Scientist: What surface does the nanobody cover on this target, the phage head-tail adaptor from Paucilactobacillus oligofermentans?

Colleague: A patch of strands and a short helical stretch, rich in acidic residues. The structures are models, and every effect on binding is computed from them rather than measured.

Scientist: The target sequence is: MVAKIYKPHELNKVAQLGTTDFKRNEFTGVNLSTFVPQFTKIHYTSIKRTIEQKVGILGTELEHTIMIVVRHNPEFEEMEKVKVANGTEYDIVDVSADDSDNYITYDIITMRKSEKVEGA

The starting nanobody, numbered sequentially, is: EVQLVESGGGLVQPGGSLRLSCAASGYTSDIRSMGWYRQAPGKGREFVAAINRRGRAKYADSVKGRFTISRDNSKNTVYLQMNSLRAEDTAVYYCAAKLRYFSDILYWGQGTQVTVSS

Backbone model:
């Protein structure tokens, strides 16, 4: 399997990575989720799946996910959400290192757009 | 959906110890992390500790060094070992779970009472 080497300028989009915290609103009693950024300027680019890859994930938990590439950081395995520049939030499904023959330099983040759920 | 059941609460003297358990059932393969919150009478619910699938733990400052969270990887169960208990630890302790999906939802157990009193 051949790993692609990404040049720094190819990661030209910026996102935040972070976690979700929950606070109880003392006036309403409702538990509210809050995005807590841990990394605020993570450069990324998108990876498109081939038609064959898209067919292979139909009916699986990956069907509605997209993938981005970021520089490797072992703390990204602890992250829960990605927030992109226009404010769209994604739930991180998987973080995997892009294995190359000699050196781990990038992570692939598989993520799904967050569905808003009003406090049920 | 995920169901959480706490156990192990009770009455203990200051300086004593208790061990809480929380067993998860249902769609447990989707659990990202599990942990504990507590709520004293007339106060808000506060974070206590959490542990992720890889065993990395986080603690509130008020319990660091006294409480230890752990996970049985094979049983979808987390434990909270509470040592050197103080009166201010008196609360209902709730197990909580975050899922890999729907990260805006925190799932709760029914709670177990911990009372620290002479």
């Amino acid at each position: 399997m051949v790993a692609k080497i990404y040049k720094p300028h190819e990661l030209n989009k910026v996102a935040q990575l972070g976690t979700t915290d929950f606070k109880r609103n003392e006036f309403t009693g409702v538990n509210l989720s809050t995005f807590v950024p841990q990394f605020t300027k993570i450069h990324y680019t998108s990876i498109k799946r081939t038609i064959e890859q898209k067919v292979g994930i139909l009916g699986t938990e990956l069907e509605h996910t997209i993938m981005i590439v970021v520089r490797h950081n072992p703390e990204f395995e602890e992250m829960e959400k990605v927030k992109v520049a226009n404010g769209t939030e994604y739930d991180i499904v998987d973080v995997s290192a892009d294995d190359s023959d000699n050196y781990i330099t990038y992570d692939i983040i598989t993520m799904r757009k967050s569905e808003k759920v009003e406090g049920a | 959906e995920v169901q959480l059941v706490e156990s192990g609460g009770g009455l203990v003297q200051p300086g004593g110890s208790l061990r809480l358990s929380c067993a998860a059932s249902g769609y447990t393969s989707d659990i990202r992390s599990m942990g504990w919150y507590r709520q004293a009478p007339g106060k808000g619910r506060e974070f206590v500790a959490a542990i992720n699938r890889r065993g990395r733990a986080k603690y509130a400052d008020s319990v660091k060094g006294r409480f230890t969270i752990s996970r049985d990887n094979s049983k979808n169960t987390v434990y909270l070992q509470m040592n050197s208990l103080r009166a201010e630890d008196t609360a209902v302790y709730y197990c909580a779970a975050k899922l890999r999906y729907f990260s805006d939802i925190l799932y709760w157990g029914q709670g177990t009472q911990v009372t620290v009193s002479s």

What do R32K in CDR1 and R54K in CDR2 do together?

Colleague: The variant comes out behind in the prediction. Both mutations keep a positive charge, but neither this variant nor the starting design docks reliably, so contacts cannot explain the loss.

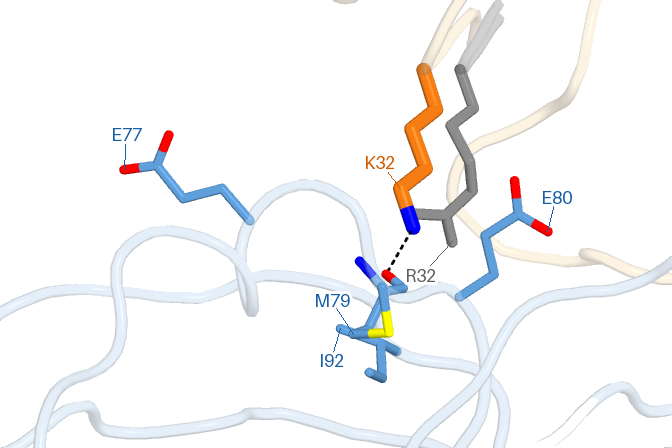
R32K near target Glu77, Met79, Glu80 and Ile92, with the old side chain gray, the new one orange and target residues blue. Each close-up shows one of several predicted models, with close polar atoms joined by dashes; the discussion ignores those that don't recur across predictions.

Scientist: What about S103D, in CDR3?

Colleague: It is a predicted loss. The mutation adds a negative charge, but the placement remains too uncertain to identify a repulsion.

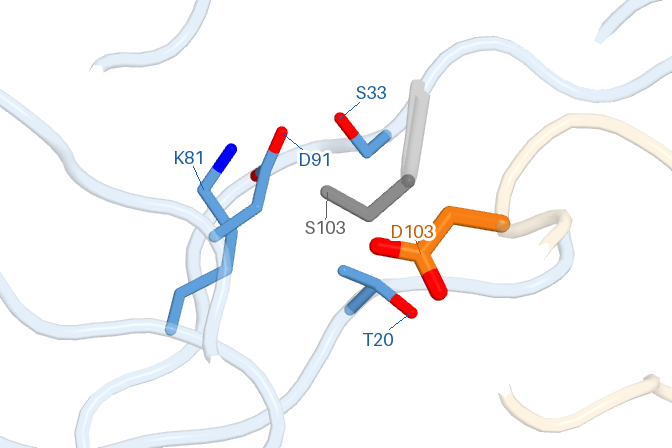
S103D near target Thr20, Ser33, Lys81 and Asp91.

Scientist: And the opposite charge, S103R?

Colleague: The modelled interface deteriorates, again without a dependable pose. Neither charge helps here in the starting design.

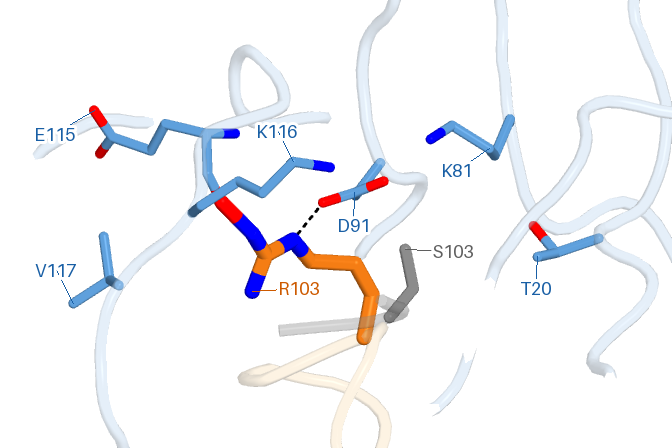
S103R near target Thr20, Lys81 and Asp91.

Scientist: How does L106W fare, further along CDR3?

Colleague: The prediction is about level. The tryptophan lies against target Thr20, Asp21 and Phe22, whereas the leucine has no reliable placement. That brings no clear advantage, so leucine stays.

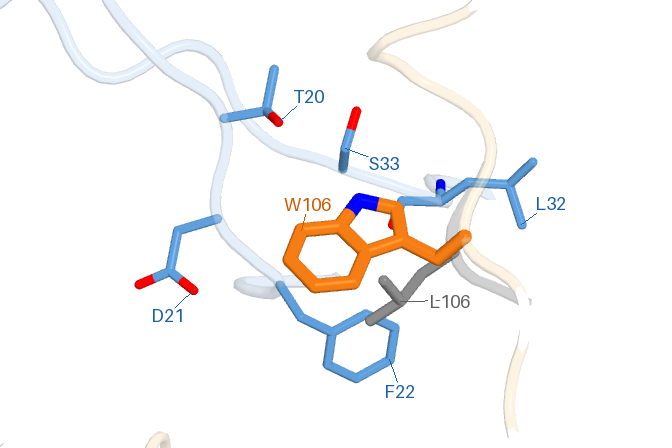
L106W near target Thr20, Asp21 and Phe22.

Scientist: What happens with R100P and S103V, both in CDR3?

Colleague: The pair comes out behind in the prediction. It removes a charge and a hydroxyl and constrains the backbone, but with docking still unresolved, the cause is unclear.

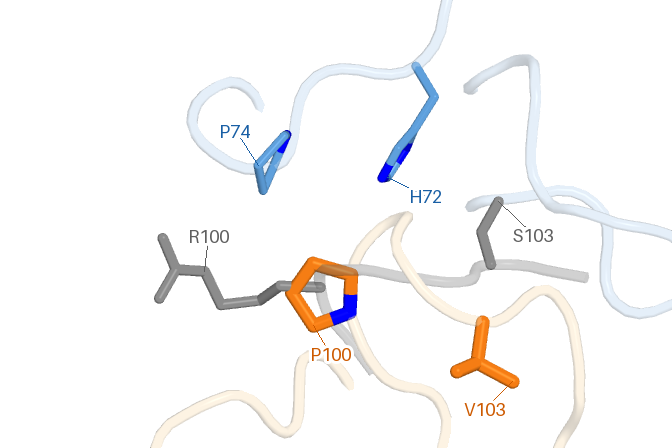
R100P and S103V near target His72 and Pro74, with the old binder laid onto the new pose.

Scientist: And Y101G, in the same loop?

Colleague: That is a large predicted gain. The binder now has a defined pose, with the Gly101 backbone hydrogen-bonding to the backbone of target Ile92. Having no side chain probably lets the loop approach that strand closely. This variant becomes the working design.

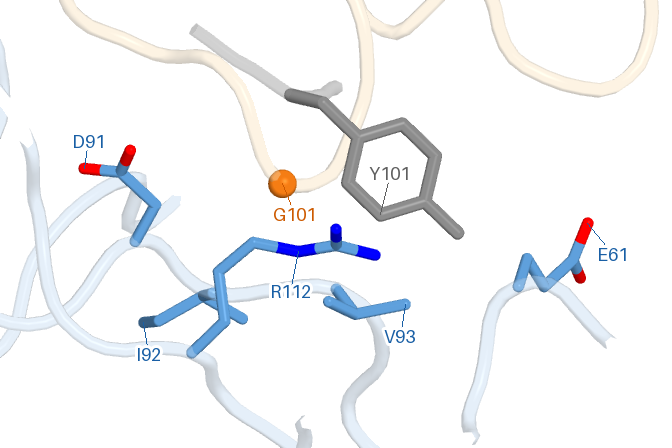
Y101G near target Asp91, Ile92, Val93 and Arg112.

Scientist: What does G101D do to it?

Colleague: It is predicted to destabilize the complex greatly. The defined pose disappears, along with the bond to target Ile92. Aspartate may crowd the strand, and its charge may sit poorly near target Asp91.

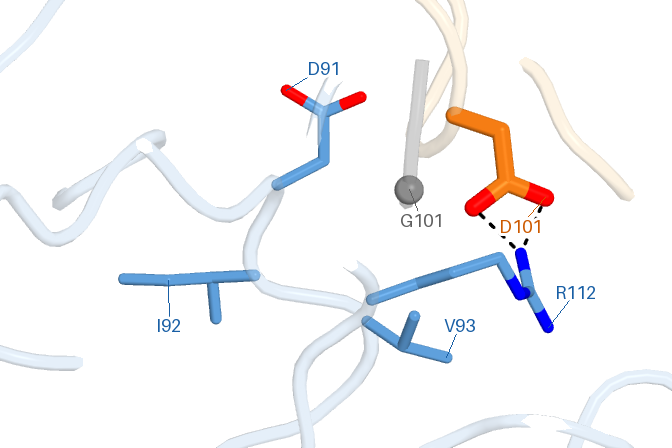
G101D near target Asp91, Ile92, Val93 and Arg112.

Scientist: How about R32K with K58Y in CDR2?

Colleague: The modelled interface deteriorates. Binder Arg32 hydrogen-bonds to the backbone of target Met79 and Ile92; lysine bonds to Glu77 and Met79 instead, still resting against Glu80. Binder Lys58 has no lasting contact, and tyrosine only grazes target Glu78. Binder Arg54 gains packing against target Glu77, but the variant is dropped, and neither mutation can be blamed alone.

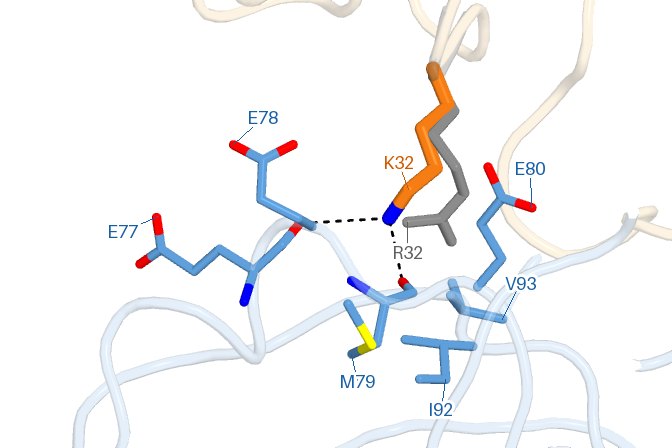
R32K near target Glu77, Met79, Glu80 and Ile92.

Scientist: What of D30L in CDR1 together with G101Y?

Colleague: They come out far behind in the prediction. Leucine removes a negative charge near target Glu61, which ought to help. But Tyr101 gives up the backbone bond to target Ile92, contacting Glu61 and Val93 instead. Binder Phe102 and Ser103 form new bonds to target Asp91, while binder Arg100 leaves target Val93 and Ser103 loses target Thr20. The ring seems to displace the loop.

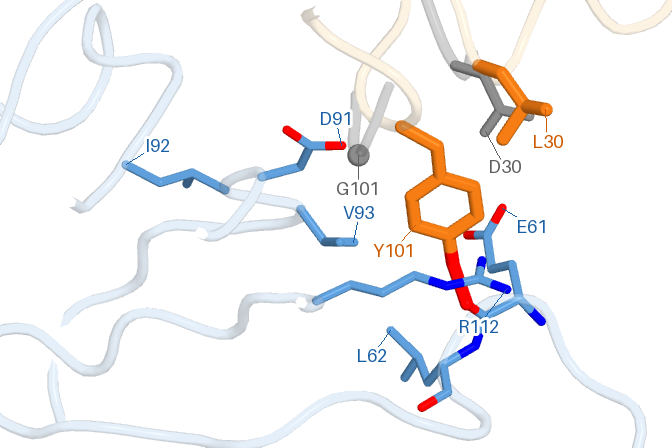
D30L and G101Y near target Glu61, Ile92 and Val93.

Scientist: And G101S with S103G?

Colleague: The predicted loss is large, and no reliable pose remains. Besides the Gly101 bond, the working design has Ser103 hydrogen-bonding to target Thr20, Glu80 and Asp91 and packing against Lys81. Either mutation could be responsible for losing that arrangement.

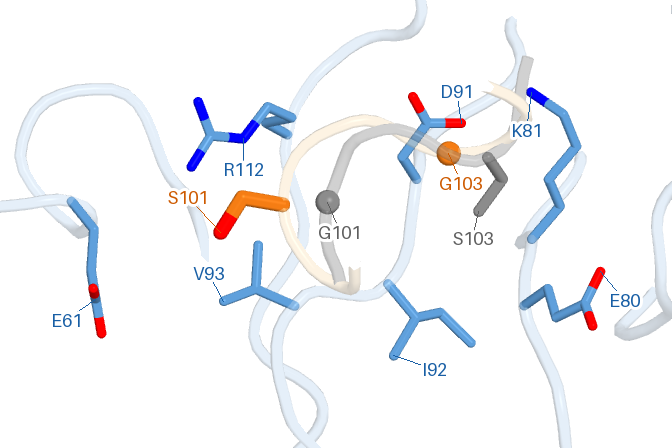
G101S and S103G near target Glu80, Lys81, Asp91 and Ile92, with the variant laid onto the earlier design's pose.

Scientist: What does R32M do?

Colleague: It is predicted to stabilize the complex. Methionine trades the arginine's bonds to target Met79 and Ile92 for packing against Glu78. Binder Arg54, Lys98 and Arg100 gain hydrogen bonds to target Pro74, Thr20 and Glu77, respectively. Binder Asp30 no longer sits near the like charge of target Glu61, though binder Phe102 and Ser103 each lose a contact. A neutral side chain may let the surrounding basic residues settle better. The working design takes on R32M.

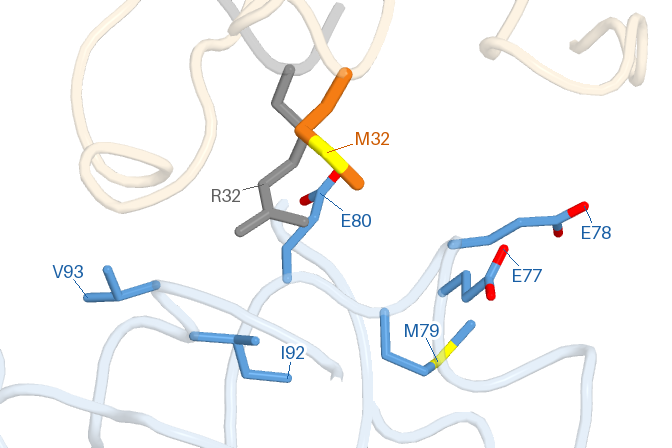
R32M near target Glu78, Met79, Glu80 and Ile92.

Scientist: And G101Y by itself, on this background?

Colleague: The modelled interface deteriorates sharply. The Gly101 backbone bonds to both target Ile92 and Arg112, whereas tyrosine leaves no dependable pose. Restoring the ring is enough for a large loss, which supports the idea that space is tight.

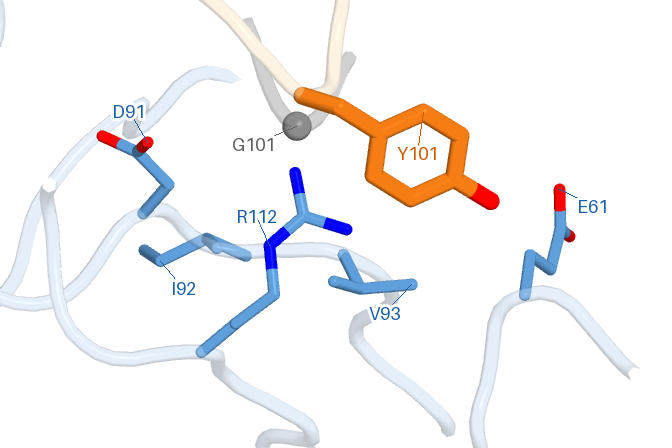
G101Y near target Ile92, Val93 and Arg112.

Scientist: How do G101Q and S103T compare?

Colleague: They come out behind in the prediction. Glutamine packs against target Val93 and bonds to Arg112, but the backbone link to Ile92 is gone. Threonine keeps contact with target Thr20 and Glu80 while losing serine's bond to Asp91, and binder Lys98 lets go of target Thr20. A side chain can thus fit at position 101, though apparently at the expense of backbone pairing.

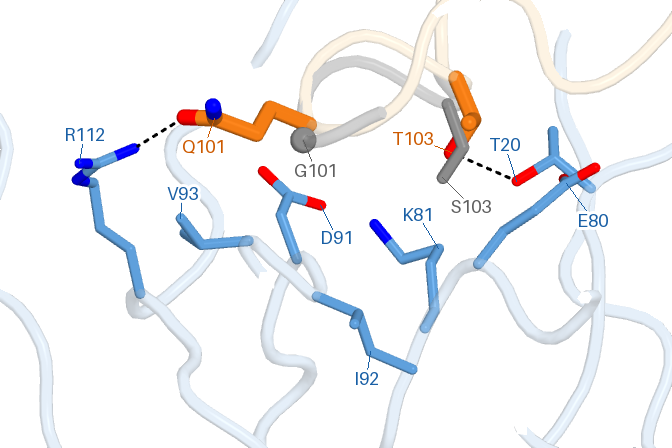
G101Q and S103T near target Thr20, Asp91, Ile92 and Arg112.

Scientist: What about R54P with R100Y?

Colleague: It is a large predicted loss, with no settled pose. In the working design, Arg54 bonds to the backbone of target Pro74 and forms a salt bridge with Glu78. Binder Arg100 bonds to the backbone of target Glu77 and Met79 and lies against Ile92 and Val93. This variant cannot separate their contributions.

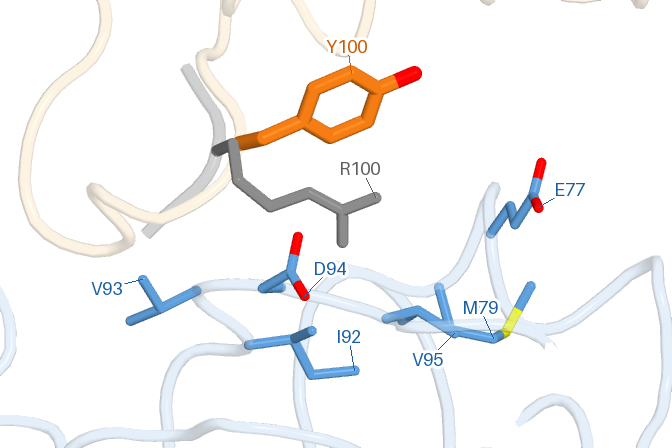
R100Y near target Glu77, Met79, Ile92 and Val93, with the variant laid onto the earlier design's pose.

Scientist: And R100M alone?

Colleague: The variant falls far behind in the prediction, and its docking is uncertain. Methionine could offer packing to target Ile92 and Val93, but cannot donate side-chain hydrogen bonds to Glu77 and Met79. Arginine's charged, hydrogen-bonding tip therefore seems important.

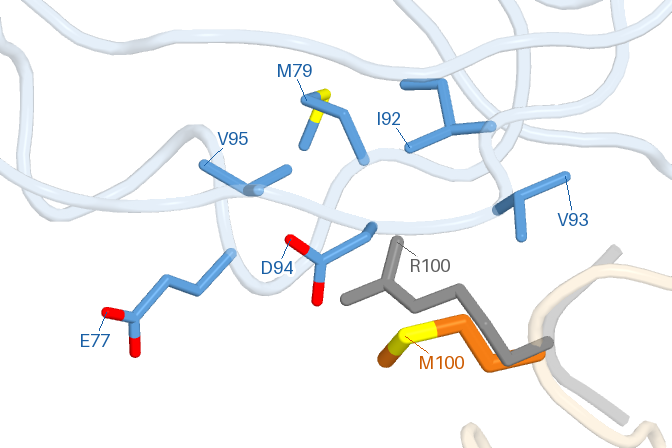
R100M near target Glu77, Met79, Ile92 and Val93, with the variant laid onto the earlier design's pose.

Scientist: What does R54S do?

Colleague: The modelled interface is about as good as before. Serine still touches target Glu78, without the salt bridge or the bond to Pro74, so those appear dispensable. With nothing gained, the working design keeps Arg54.

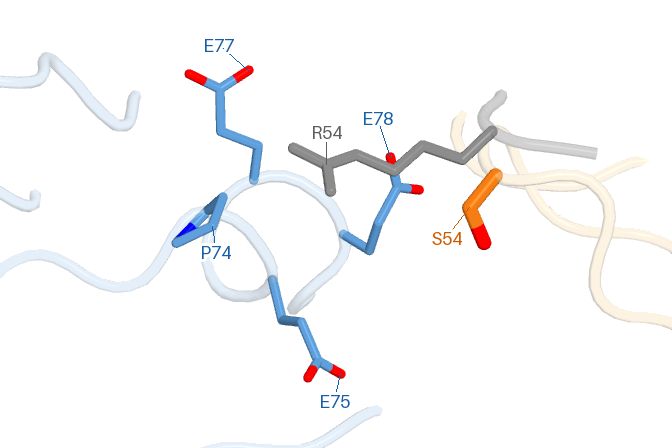
R54S near target Pro74, Glu75 and Glu78.

Scientist: How about S103P with I105R, both in CDR3?

Colleague: The modelled interface improves. Proline keeps the backbone bond to target Thr20 and packs against Glu80, Lys81 and Asp91, giving up serine's hydrogen bond to Asp91. Arg105, like the isoleucine, only brushes target Phe22. Binder Asp104 is no longer close to the like charge of target Glu89, while binder Arg56 loses its salt bridge with target Glu75. Proline may stiffen the loop and arginine may suit the acidic surface, but neither is tested alone. Both join the working design.

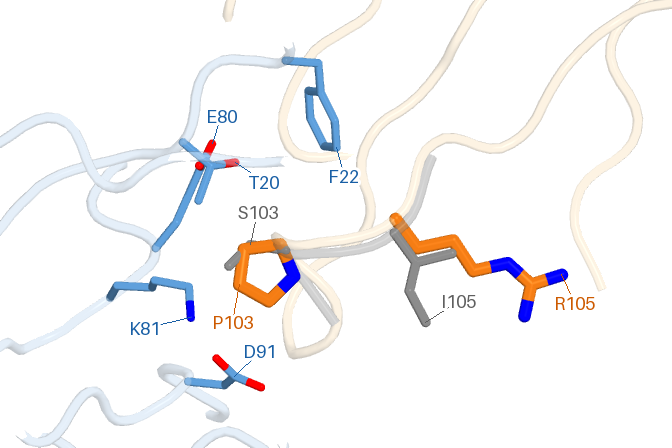
S103P and I105R near target Thr20, Phe22, Glu80, Lys81 and Asp91.

Scientist: And A57T, in CDR2?

Colleague: The prediction is essentially unchanged. Neither alanine nor threonine makes a sustained contact with the target, and alanine stays.

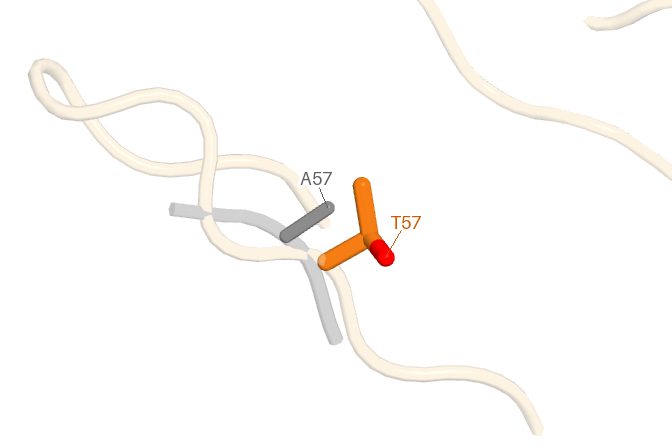
A57T, with no target residue close enough to be drawn.

Scientist: Which design is best overall?

Colleague: The one carrying R32M, Y101G, S103P and I105R. It comes out far ahead of the start in the prediction, with a confidently modelled interface.

Its sequence is: EVQLVESGGGLVQPGGSLRLSCAASGYTSDIMSMGWYRQAPGKGREFVAAINRRGRAKYADSVKGRFTISRDNSKNTVYLQMNSLRAEDTAVYYCAAKLRGFPDRLYWGQGTQVTVSS

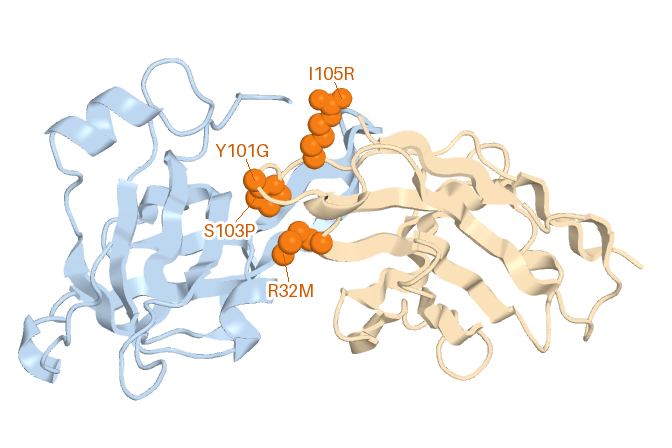
The whole final complex, with the target pale blue, the binder pale orange and side chains that differ from the start as orange spheres.

Scientist: So what does this target want from a binder?

Colleague: The predictions favor a CDR3 lying close against the strand around target Ile92. Glycine at binder position 101 supplies the backbone pairing, and arginine at 100 reaches the backbone of target Glu77 and Met79. Proline at 103, in company with Arg105, fits against target Glu80, Lys81 and Asp91. At binder position 32, neutral methionine beside target Glu78 is preferred to arginine.

Charge pairs surround this core in the final model: binder Arg53 with target Glu78, binder Lys58 with target Asp21, binder Lys98 with target Glu80, and binder Asp104 with target Lys81. Their individual worth is untested. Binder positions 54 and 57 tolerate the small polar replacements tried.

The predictions argue most strongly against adding a side chain at binder position 101, especially tyrosine or aspartate, and against giving up arginine at 100.